# Editing a nanobody against a SnoaL-like protein from Mycobacteriales

Target, a SnoaL-like domain-containing protein (possibly one domain of it): MNATTTVAALLDAENVRDLRAMEQLLDPAVTFEMPFAPGGDMSVTGRDQLLALLSDSLDAENGTFVDWRLDVSALYETSTPGVVFAEYAAEAVTRFGMTYRQAYVARFSVRGGSVTWWREWFNPEPLAAVMSETA

Starting nanobody (VHH): QVQLQESGGGLVQPGGSLRLSCIASGRTISNYNMGWFRQVPGKERTFVSGISRKEGYTYYVNSVKGRFTISRDRAKNTVYLQMNSLKPEDTAVYYCAAMYSLFVPAYWGQGTQVTVSS

The two are predicted to dock like this:
Amino acid sequence: MNATTTVAALLDAENVRDLRAMEQLLDPAVTFEMPFAPGGDMSVTGRDQLLALLSDSLDAENGTFVDWRLDVSALYETSTPGVVFAEYAAEAVTRFGMTYRQAYVARFSVRGGSVTWWREWFNPEPLAAVMSETA
Amino acid sequence: QVQLQESGGGLVQPGGSLRLSCIASGRTISNYNMGWFRQVPGKERTFVSGISRKEGYTYYVNSVKGRFTISRDRAKNTVYLQMNSLKPEDTAVYYCAAMYSLFVPAYWGQGTQVTVSS
Repeated sequence: MNATTTVAALLDAENVRDLRAMEQLLDPAVTFEMPFAPGGDMSVTGRDQLLALLSDSLDAENGTFVDWRLDVSALYETSTPGVVFAEYAAEAVTRFGMTYRQAYVARFSVRGGSVTWWREWFNPEPLAAVMSETA
Repeated sequence: QVQLQESGGGLVQPGGSLRLSCIASGRTISNYNMGWFRQVPGKERTFVSGISRKEGYTYYVNSVKGRFTISRDRAKNTVYLQMNSLKPEDTAVYYCAAMYSLFVPAYWGQGTQVTVSS
């Protein structure tokens, strides 16, 4: 399975919130990075820890976002084997009724049909607004 | 409803340590992802560290990784933030939060001031 097919499958699984499909596409030692996370650069290492973070956000019954859509506008192969860039956008609504709109650029490393490294650049302000919501 | 009360802040020299405590009442902390946020004057509160309610996975902004440790004591209904190797950049009001999801706070404590200065 080539790198762009793997990345497309992962992002499609995220779009439909299929965490089991995402698990099959993530390396057990995957690193996920958010250089522009609110509060500063943040990373998560390990598939189980990453899936717990994703479940907390995206799980259909208990996640933060009750209406999640992801639109992938571009996938780019690079001259480095197994490295792919993607442009995608999210539109979602939180359980508190807040609209979340975000645009991403992300770098992926793929080995053997699994993502080993996922670095996601995004505007911190929309996420900061969700993180500062008070009940 | 849960009520949160922080303690343990203070004035410390660079390289020093502090331990923040957050005692919860009204509900058990086992019902919430718990976290610490900090705020510098003129800026919004920002995430520092969190602990997931079920698995106990811990999360940190990279600037505090290896220096700060979040933990909890379910029996005492308390969350801690052990802060080592403190830097002037860590100066802020620190807030405990009970969170609906990781990074999404629902209830806040009153805050405790941490000042790192020579």

The site combined a helical stretch of the target (Asp48 to Ser57), a loop and strand (Gly39 to Val44), and a largely nonpolar patch around Thr64, Phe96 and Met131. In the starting design, the binder's CDR2 lay against the helix, its framework met the loop and strand, and its CDR3 reached from the helix to the patch. Numbering is sequential along each chain, with no antibody scheme applied.

All structures and binding outcomes here are predictions, with no measured affinities behind them. Each mutant was compared with the parent sequence, meaning the best design up to that point.

## Y57F and V104F

With Y57F in CDR2 and V104F in CDR3, predicted binding was essentially unchanged. The binder's Phe57 rested against target Asp48, Gln49 and Ala52 just as tyrosine had, suggesting that the hydroxyl contributed little. Binder Val104 had touched target Thr64 and Phe96, while the larger Phe104 kept Thr64 and traded Phe96 for Val130 and Met131. Exchanging nonpolar partners may have been an even trade, although the edits could also have offset each other. Neither was kept.

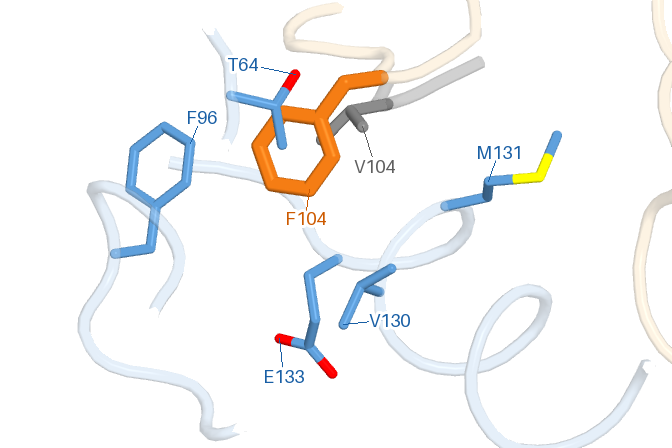
V104F near target Thr64, Phe96, Val130 and Met131, with the old side chain in gray, the new one in orange and target residues in blue. Each close-up shows one of several predicted models, with close polar atoms joined by dashes; the text goes by what most predictions agree on, which may be fewer bonds.

## Y59W

The modelled interface deteriorated with Y59W. The binder's Tyr59, in CDR2, had nestled among target Met42, Val44, Gln49 and Leu53 and made a hydrogen bond to the Gln49 backbone. Tryptophan kept those neighbors and added Ala52, but lost the hydrogen bond. Extra ring surface apparently could not replace a well-placed hydroxyl, and tyrosine stayed.

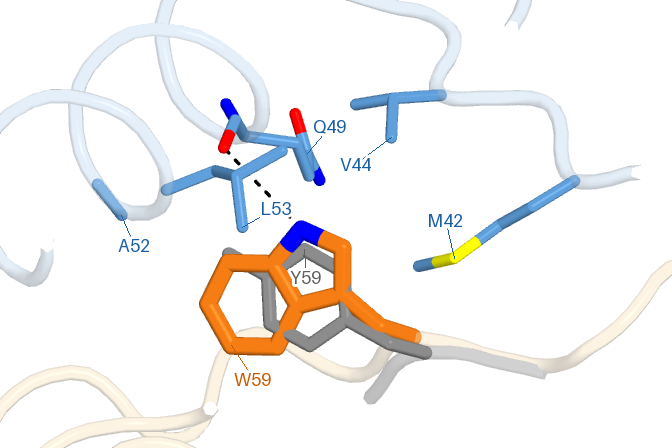
Y59W among target Met42, Val44, Gln49, Ala52 and Leu53.

## Y59R and S101G

Combining Y59R with S101G was predicted to impair binding severely. The mutant could not be placed reliably on the target, so its contacts were unknown. Arginine put a charge where binder Tyr59 had met mostly nonpolar side chains. In CDR3, glycine removed the serine side chain that had touched target Asp56 and hydrogen-bonded to Thr64, and it may also have loosened the loop. Either edit could have been responsible, and both were dropped.

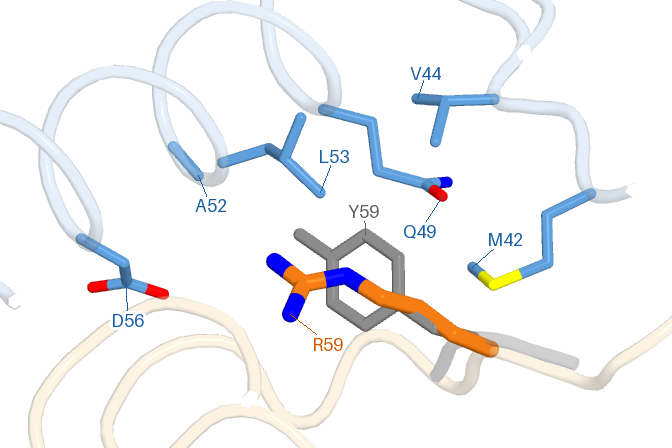
Y59R with target Met42, Val44, Gln49, Leu53 and Asp56.

## V104I

V104I made no appreciable difference to the modelled interface. Like phenylalanine before it, the binder's Ile104 held on to target Thr64 and met Val130 and Met131 in place of Phe96. The position seemed to tolerate hydrophobic side chains of several sizes, without rewarding size alone. The parent sequence kept valine.

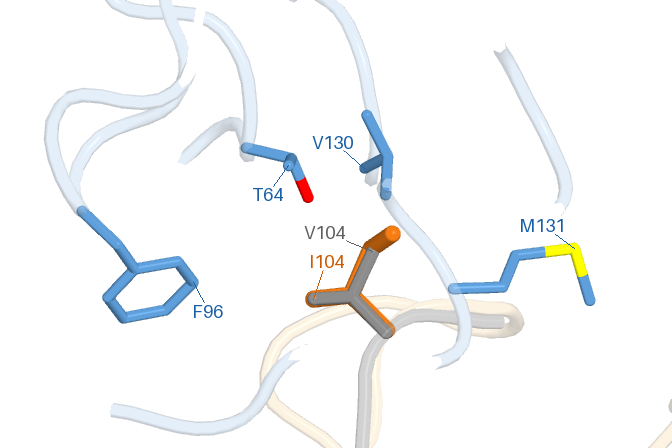
V104I beside target Thr64, Phe96, Val130 and Met131.

## Y57S

The Y57S mutant was expected to be a weaker binder. The ring of binder Tyr57 had covered target Asp48, Gln49 and Ala52, whereas serine only grazed Ala52. A new hydrogen bond from binder Tyr59 to the backbone of target Leu53 did not make up the difference. Since phenylalanine had preserved the contacts here, the ring was probably what mattered. The edit was discarded.

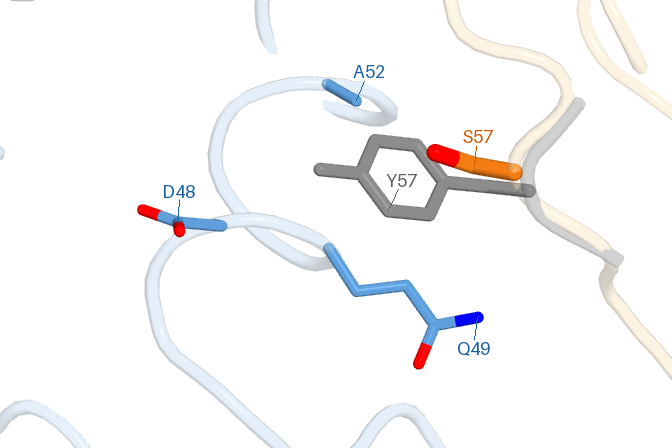
Y57S facing target Asp48, Gln49 and Ala52.

## T58Y and L102K

T58Y together with L102K was computed to be highly unfavorable, and no trustworthy binding arrangement emerged. In the parent sequence, CDR2's Thr58 had hydrogen-bonded through its backbone to target Gln49. CDR3's Leu102 had leaned on target Leu53 and Asp56, with a backbone hydrogen bond to the latter.

Lysine might look like a good partner for Asp56, but it also brought a charge next to target Leu53, and the bulky tyrosine may have disturbed CDR2. These effects could not be separated, and neither edit was retained.

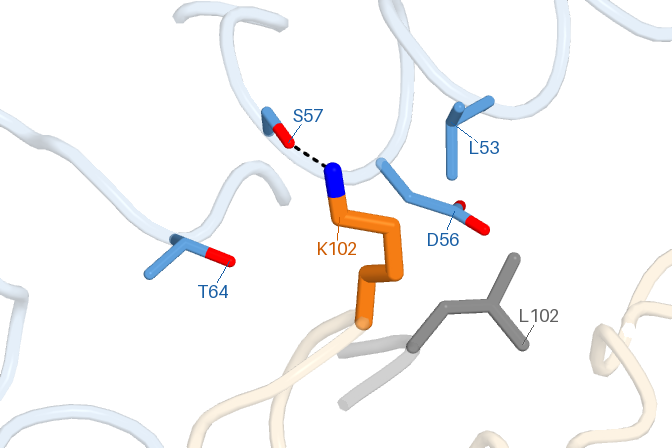
L102K near target Leu53, Asp56, Ser57 and Thr64.

## L102N

On its own, L102N was predicted to impair binding. The binder's Asn102 gave up leucine's contacts with target Leu53 and Asp56, including the backbone hydrogen bond. It instead hydrogen-bonded to target Ser57 and lay against Ser57 and Thr64, while neighboring binder Phe103 lost touch with target Met131. A nonpolar side chain at 102 probably helped seat the loop on the helix in a way the new polar contact could not. Leucine remained.

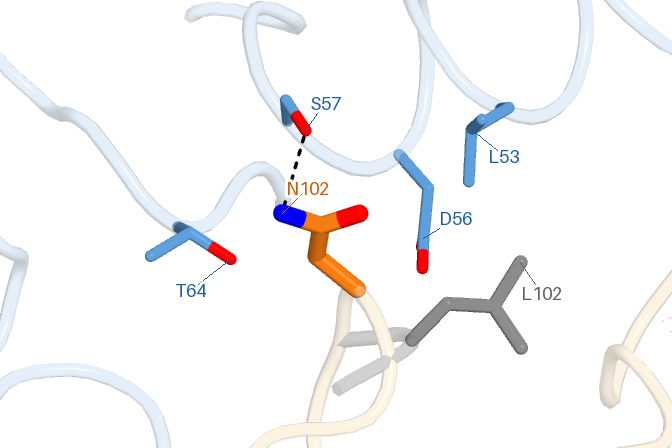
L102N with target Leu53, Asp56, Ser57 and Thr64.

## F103V

Predicted binding held about level with F103V. The binder's Phe103, in CDR3, had reached target Met42, Leu53 and Met131, and the smaller valine settled against Thr64, Leu127 and Val130. Finding other largely nonpolar partners may have compensated for losing the ring. With no clear gain, the parent sequence stood.

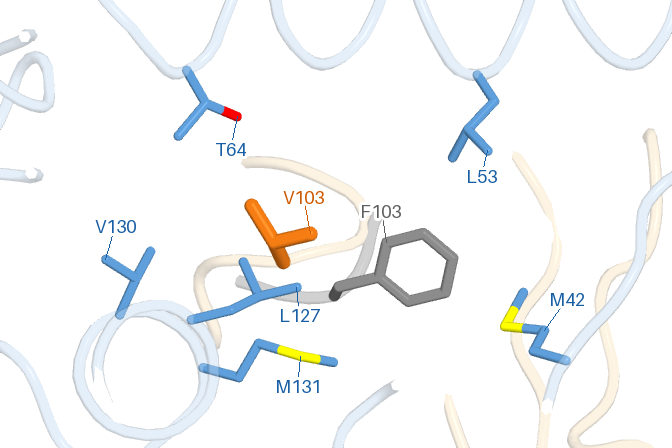
F103V among target Met42, Leu53, Thr64, Leu127, Val130 and Met131.

## Y59L

Y59L was computed to be unfavorable. Leucine at binder position 59 touched only target Met42, losing Val44, Gln49, Leu53 and the hydrogen bond to the Gln49 backbone. Read alongside the tryptophan result, this suggested that the site needed both tyrosine's reach and its hydroxyl. The edit was not kept.

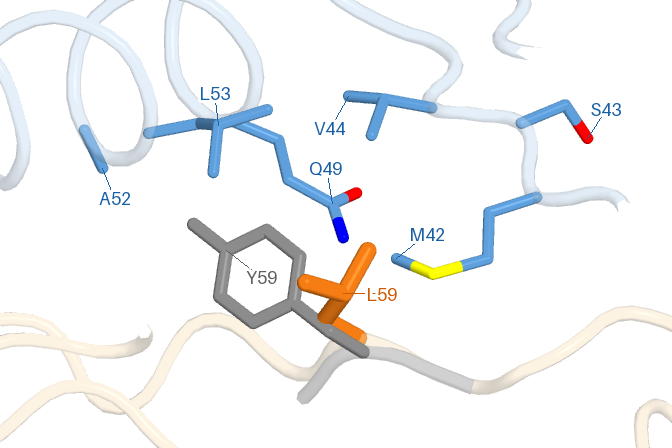
Y59L beside target Met42, Val44, Gln49 and Leu53.

## R53L

The modelled interface improved with R53L. Neither arginine nor leucine at this CDR2 position of the binder made a lasting contact with the target, so the contacts did not explain the gain. An indirect effect on loop shape or charge was possible. R53L became part of the parent sequence.

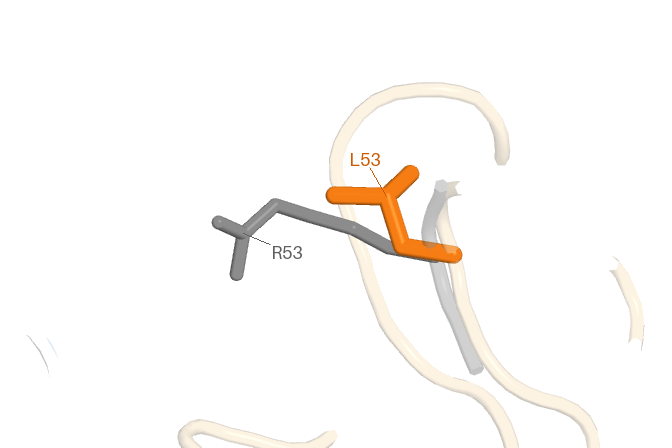
R53L on the binder, with no target residue close enough to be drawn.

## Y57F and V104I

Adding Y57F and V104I to the new parent sequence left predicted binding about where it was. Binder Phe57 again matched tyrosine's contacts with target Asp48, Gln49 and Ala52. Binder Val104 now only brushed target Thr64, Val130, Met131 and Glu133, and isoleucine sat more firmly on Thr64 and Val130. That closer fit brought no evident benefit, in line with the earlier isoleucine mutant, and both edits were left out.

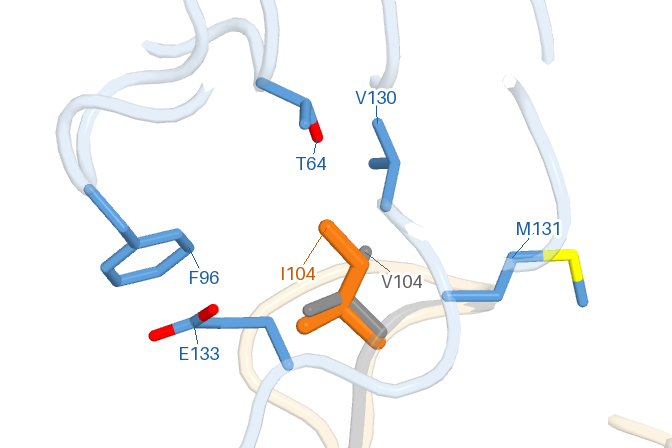
V104I near target Thr64, Phe96, Val130, Met131 and Glu133.

## F103V with R53L in place

In this background, F103V was expected to give a weaker binder. Binder Phe103 had still been resting on target Met42, Leu53 and Met131, but valine made only glancing contact with Asp56, Thr64, Leu127, Val130 and Met131. Framework Phe37 of the binder gained contact with target Met131, evidently without compensating.

The same edit had been neutral when valine found a snug alternative seat. A side chain this small may therefore depend heavily on how the loop lies. Phenylalanine stayed.

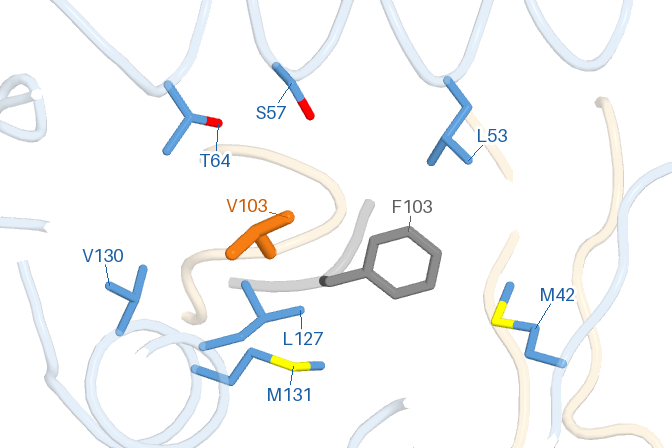
F103V with target Met42, Leu53, Thr64, Leu127, Val130 and Met131.

## Y100W and L102R

With the CDR3 edits Y100W and L102R, the modelled interface deteriorated sharply. Binder Trp100 kept tyrosine's contact with target Phe96 and added Arg95. Binder Arg102 still touched target Leu53 but lost Asp56 and the backbone hydrogen bond to it. Elsewhere, binder Ser101 gained contact with target Asp56, and binder Val104 with target Thr64.

The loss at 102 was a plausible cause, since asparagine had broken the same bond, though tryptophan could not be cleared. Both edits were rejected.

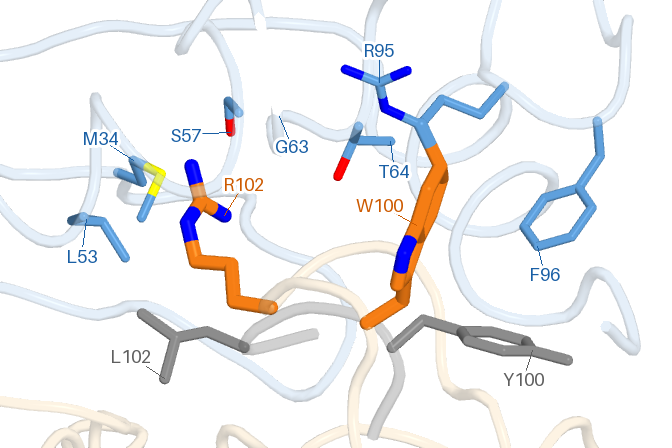
L102R and Y100W near target Leu53, Ser57, Thr64, Arg95 and Phe96.

## N33T

N33T, in CDR1, was predicted to improve binding. The binder's Asn33 had hydrogen-bonded to target Asp56 in the starting design but only skimmed it in the current parent sequence, and threonine did likewise.

The differences lay elsewhere. Binder Phe37, Val61 and Ser101 gained contact with target Met131, Gly39 and Asp56, respectively. Meanwhile, binder Tyr59 lost its hydrogen bond to the target's Gln49 backbone, and binder Asn62 lost its contact with target Met42 and its bond to the Ser43 backbone. This suggested a small repositioning of the nanobody, but the mixed changes gave no clear reason for the gain. N33T was carried forward.

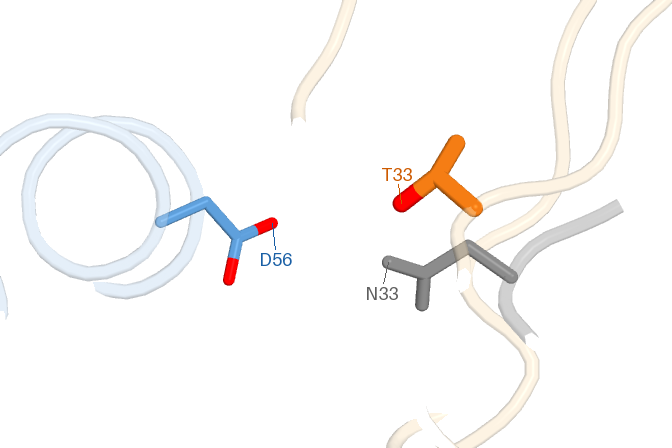
N33T beside target Asp56.

## F103L and V104L

The pair F103L and V104L was computed to be favorable. In the parent sequence, binder Phe103 had shifted to lie against target Met34, Ala37, Pro38, Met42 and Leu127. Leu103 kept Leu127 and otherwise met Thr64, Phe65 and Met131. At binder position 104, valine had touched target Thr64 and Val130, whereas leucine reached Thr64, Thr94 and Phe96.

In the framework, binder Phe47 regained target Met131, and binder Asn62 recovered Met42 and its bond to the Ser43 backbone. In exchange, binder Ser101 let go of target Asp56, binder Leu102 left target Leu53, and binder Pro105 lost a backbone hydrogen bond to target Thr134. The leucines may have fitted the nonpolar patch while letting the framework settle, but neither was tested alone. Both joined the parent sequence.

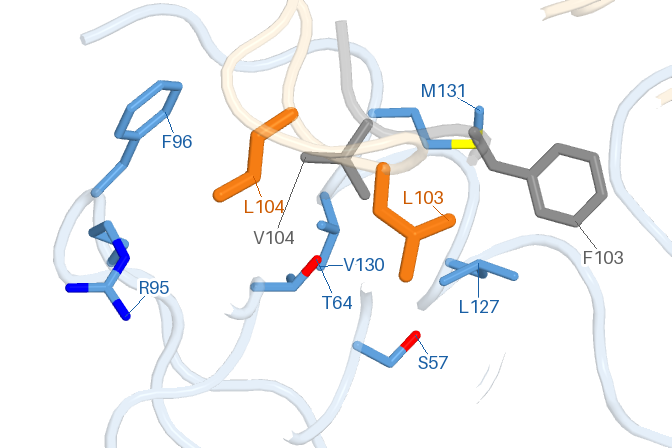
F103L and V104L near target Thr64, Phe96, Leu127, Val130 and Met131.

## P105E

P105E was predicted to impair binding greatly. Glutamate at this CDR3 position still touched target Met131, as proline had, but binder Tyr59 lost target Val44 and binder Tyr100 lost target Phe96. Removing proline's backbone constraint may have unsettled the loop, and a negative charge was probably a poor match for Met131 and the nearby target Glu133. Proline was retained.

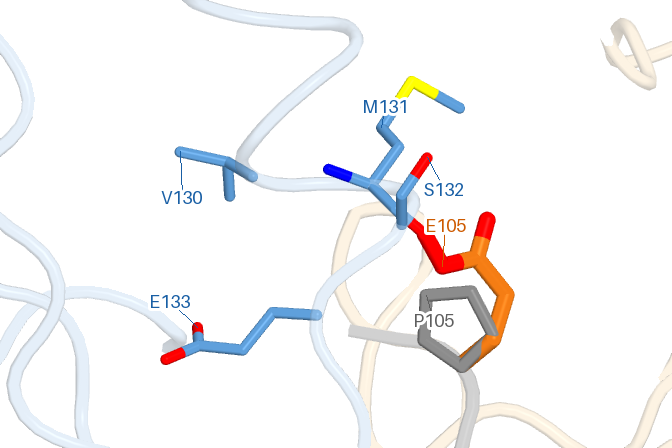
P105E beside target Val130, Met131, Ser132 and Glu133.

## The resulting design

The best design carried N33T, R53L, F103L and V104L. It was expected to be a much stronger binder than the starting nanobody, and its interface was modelled with confidence.

Final sequence: QVQLQESGGGLVQPGGSLRLSCIASGRTISNYTMGWFRQVPGKERTFVSGISLKEGYTYYVNSVKGRFTISRDRAKNTVYLQMNSLKPEDTAVYYCAAMYSLLLPAYWGQGTQVTVSS

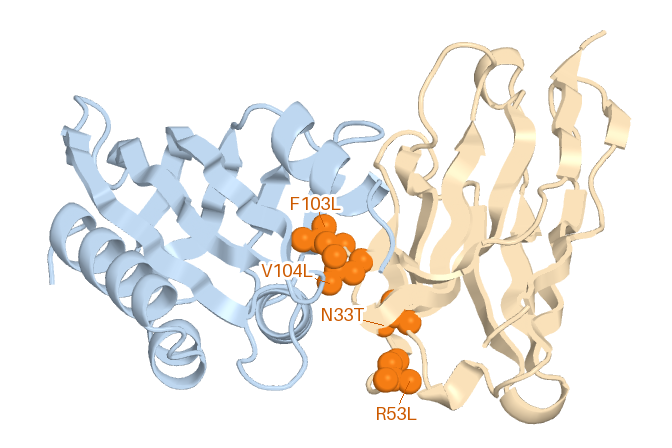
The whole final complex, with the target in pale blue, the binder in pale orange and the side chains that differ from the start as orange spheres.

## What this target wants from a binder

Along the target's Asp48 to Leu53 stretch, the predictions favored an aromatic ring at binder position 57 and tyrosine at 59, where it bridged to target Met42 and Val44 and hydrogen-bonded to the Gln49 backbone. The binder's framework supplied Phe37 and Phe47 against target Met131, and Asn62 and Lys65 for hydrogen bonds to the Asp41 to Ser43 segment, though none of these was varied.

In CDR3, the models favored Leu102 with its backbone bonded to target Asp56, leucines together at 103 and 104 on the patch around target Thr64, Phe96 and Met131, and Pro105. Binder Tyr100 and Ser101 met target Phe96 and Thr64, but were never edited alone. Thr33 and Leu53 in the binder were also preferred, for reasons the contacts left open.

The predictions argued against serine at 57, leucine or tryptophan at 59, asparagine at 102 and, less consistently, valine at 103. Every mutant that put a charge at 59, 102 or 105 was computed to be far worse, although only P105E isolated such an edit.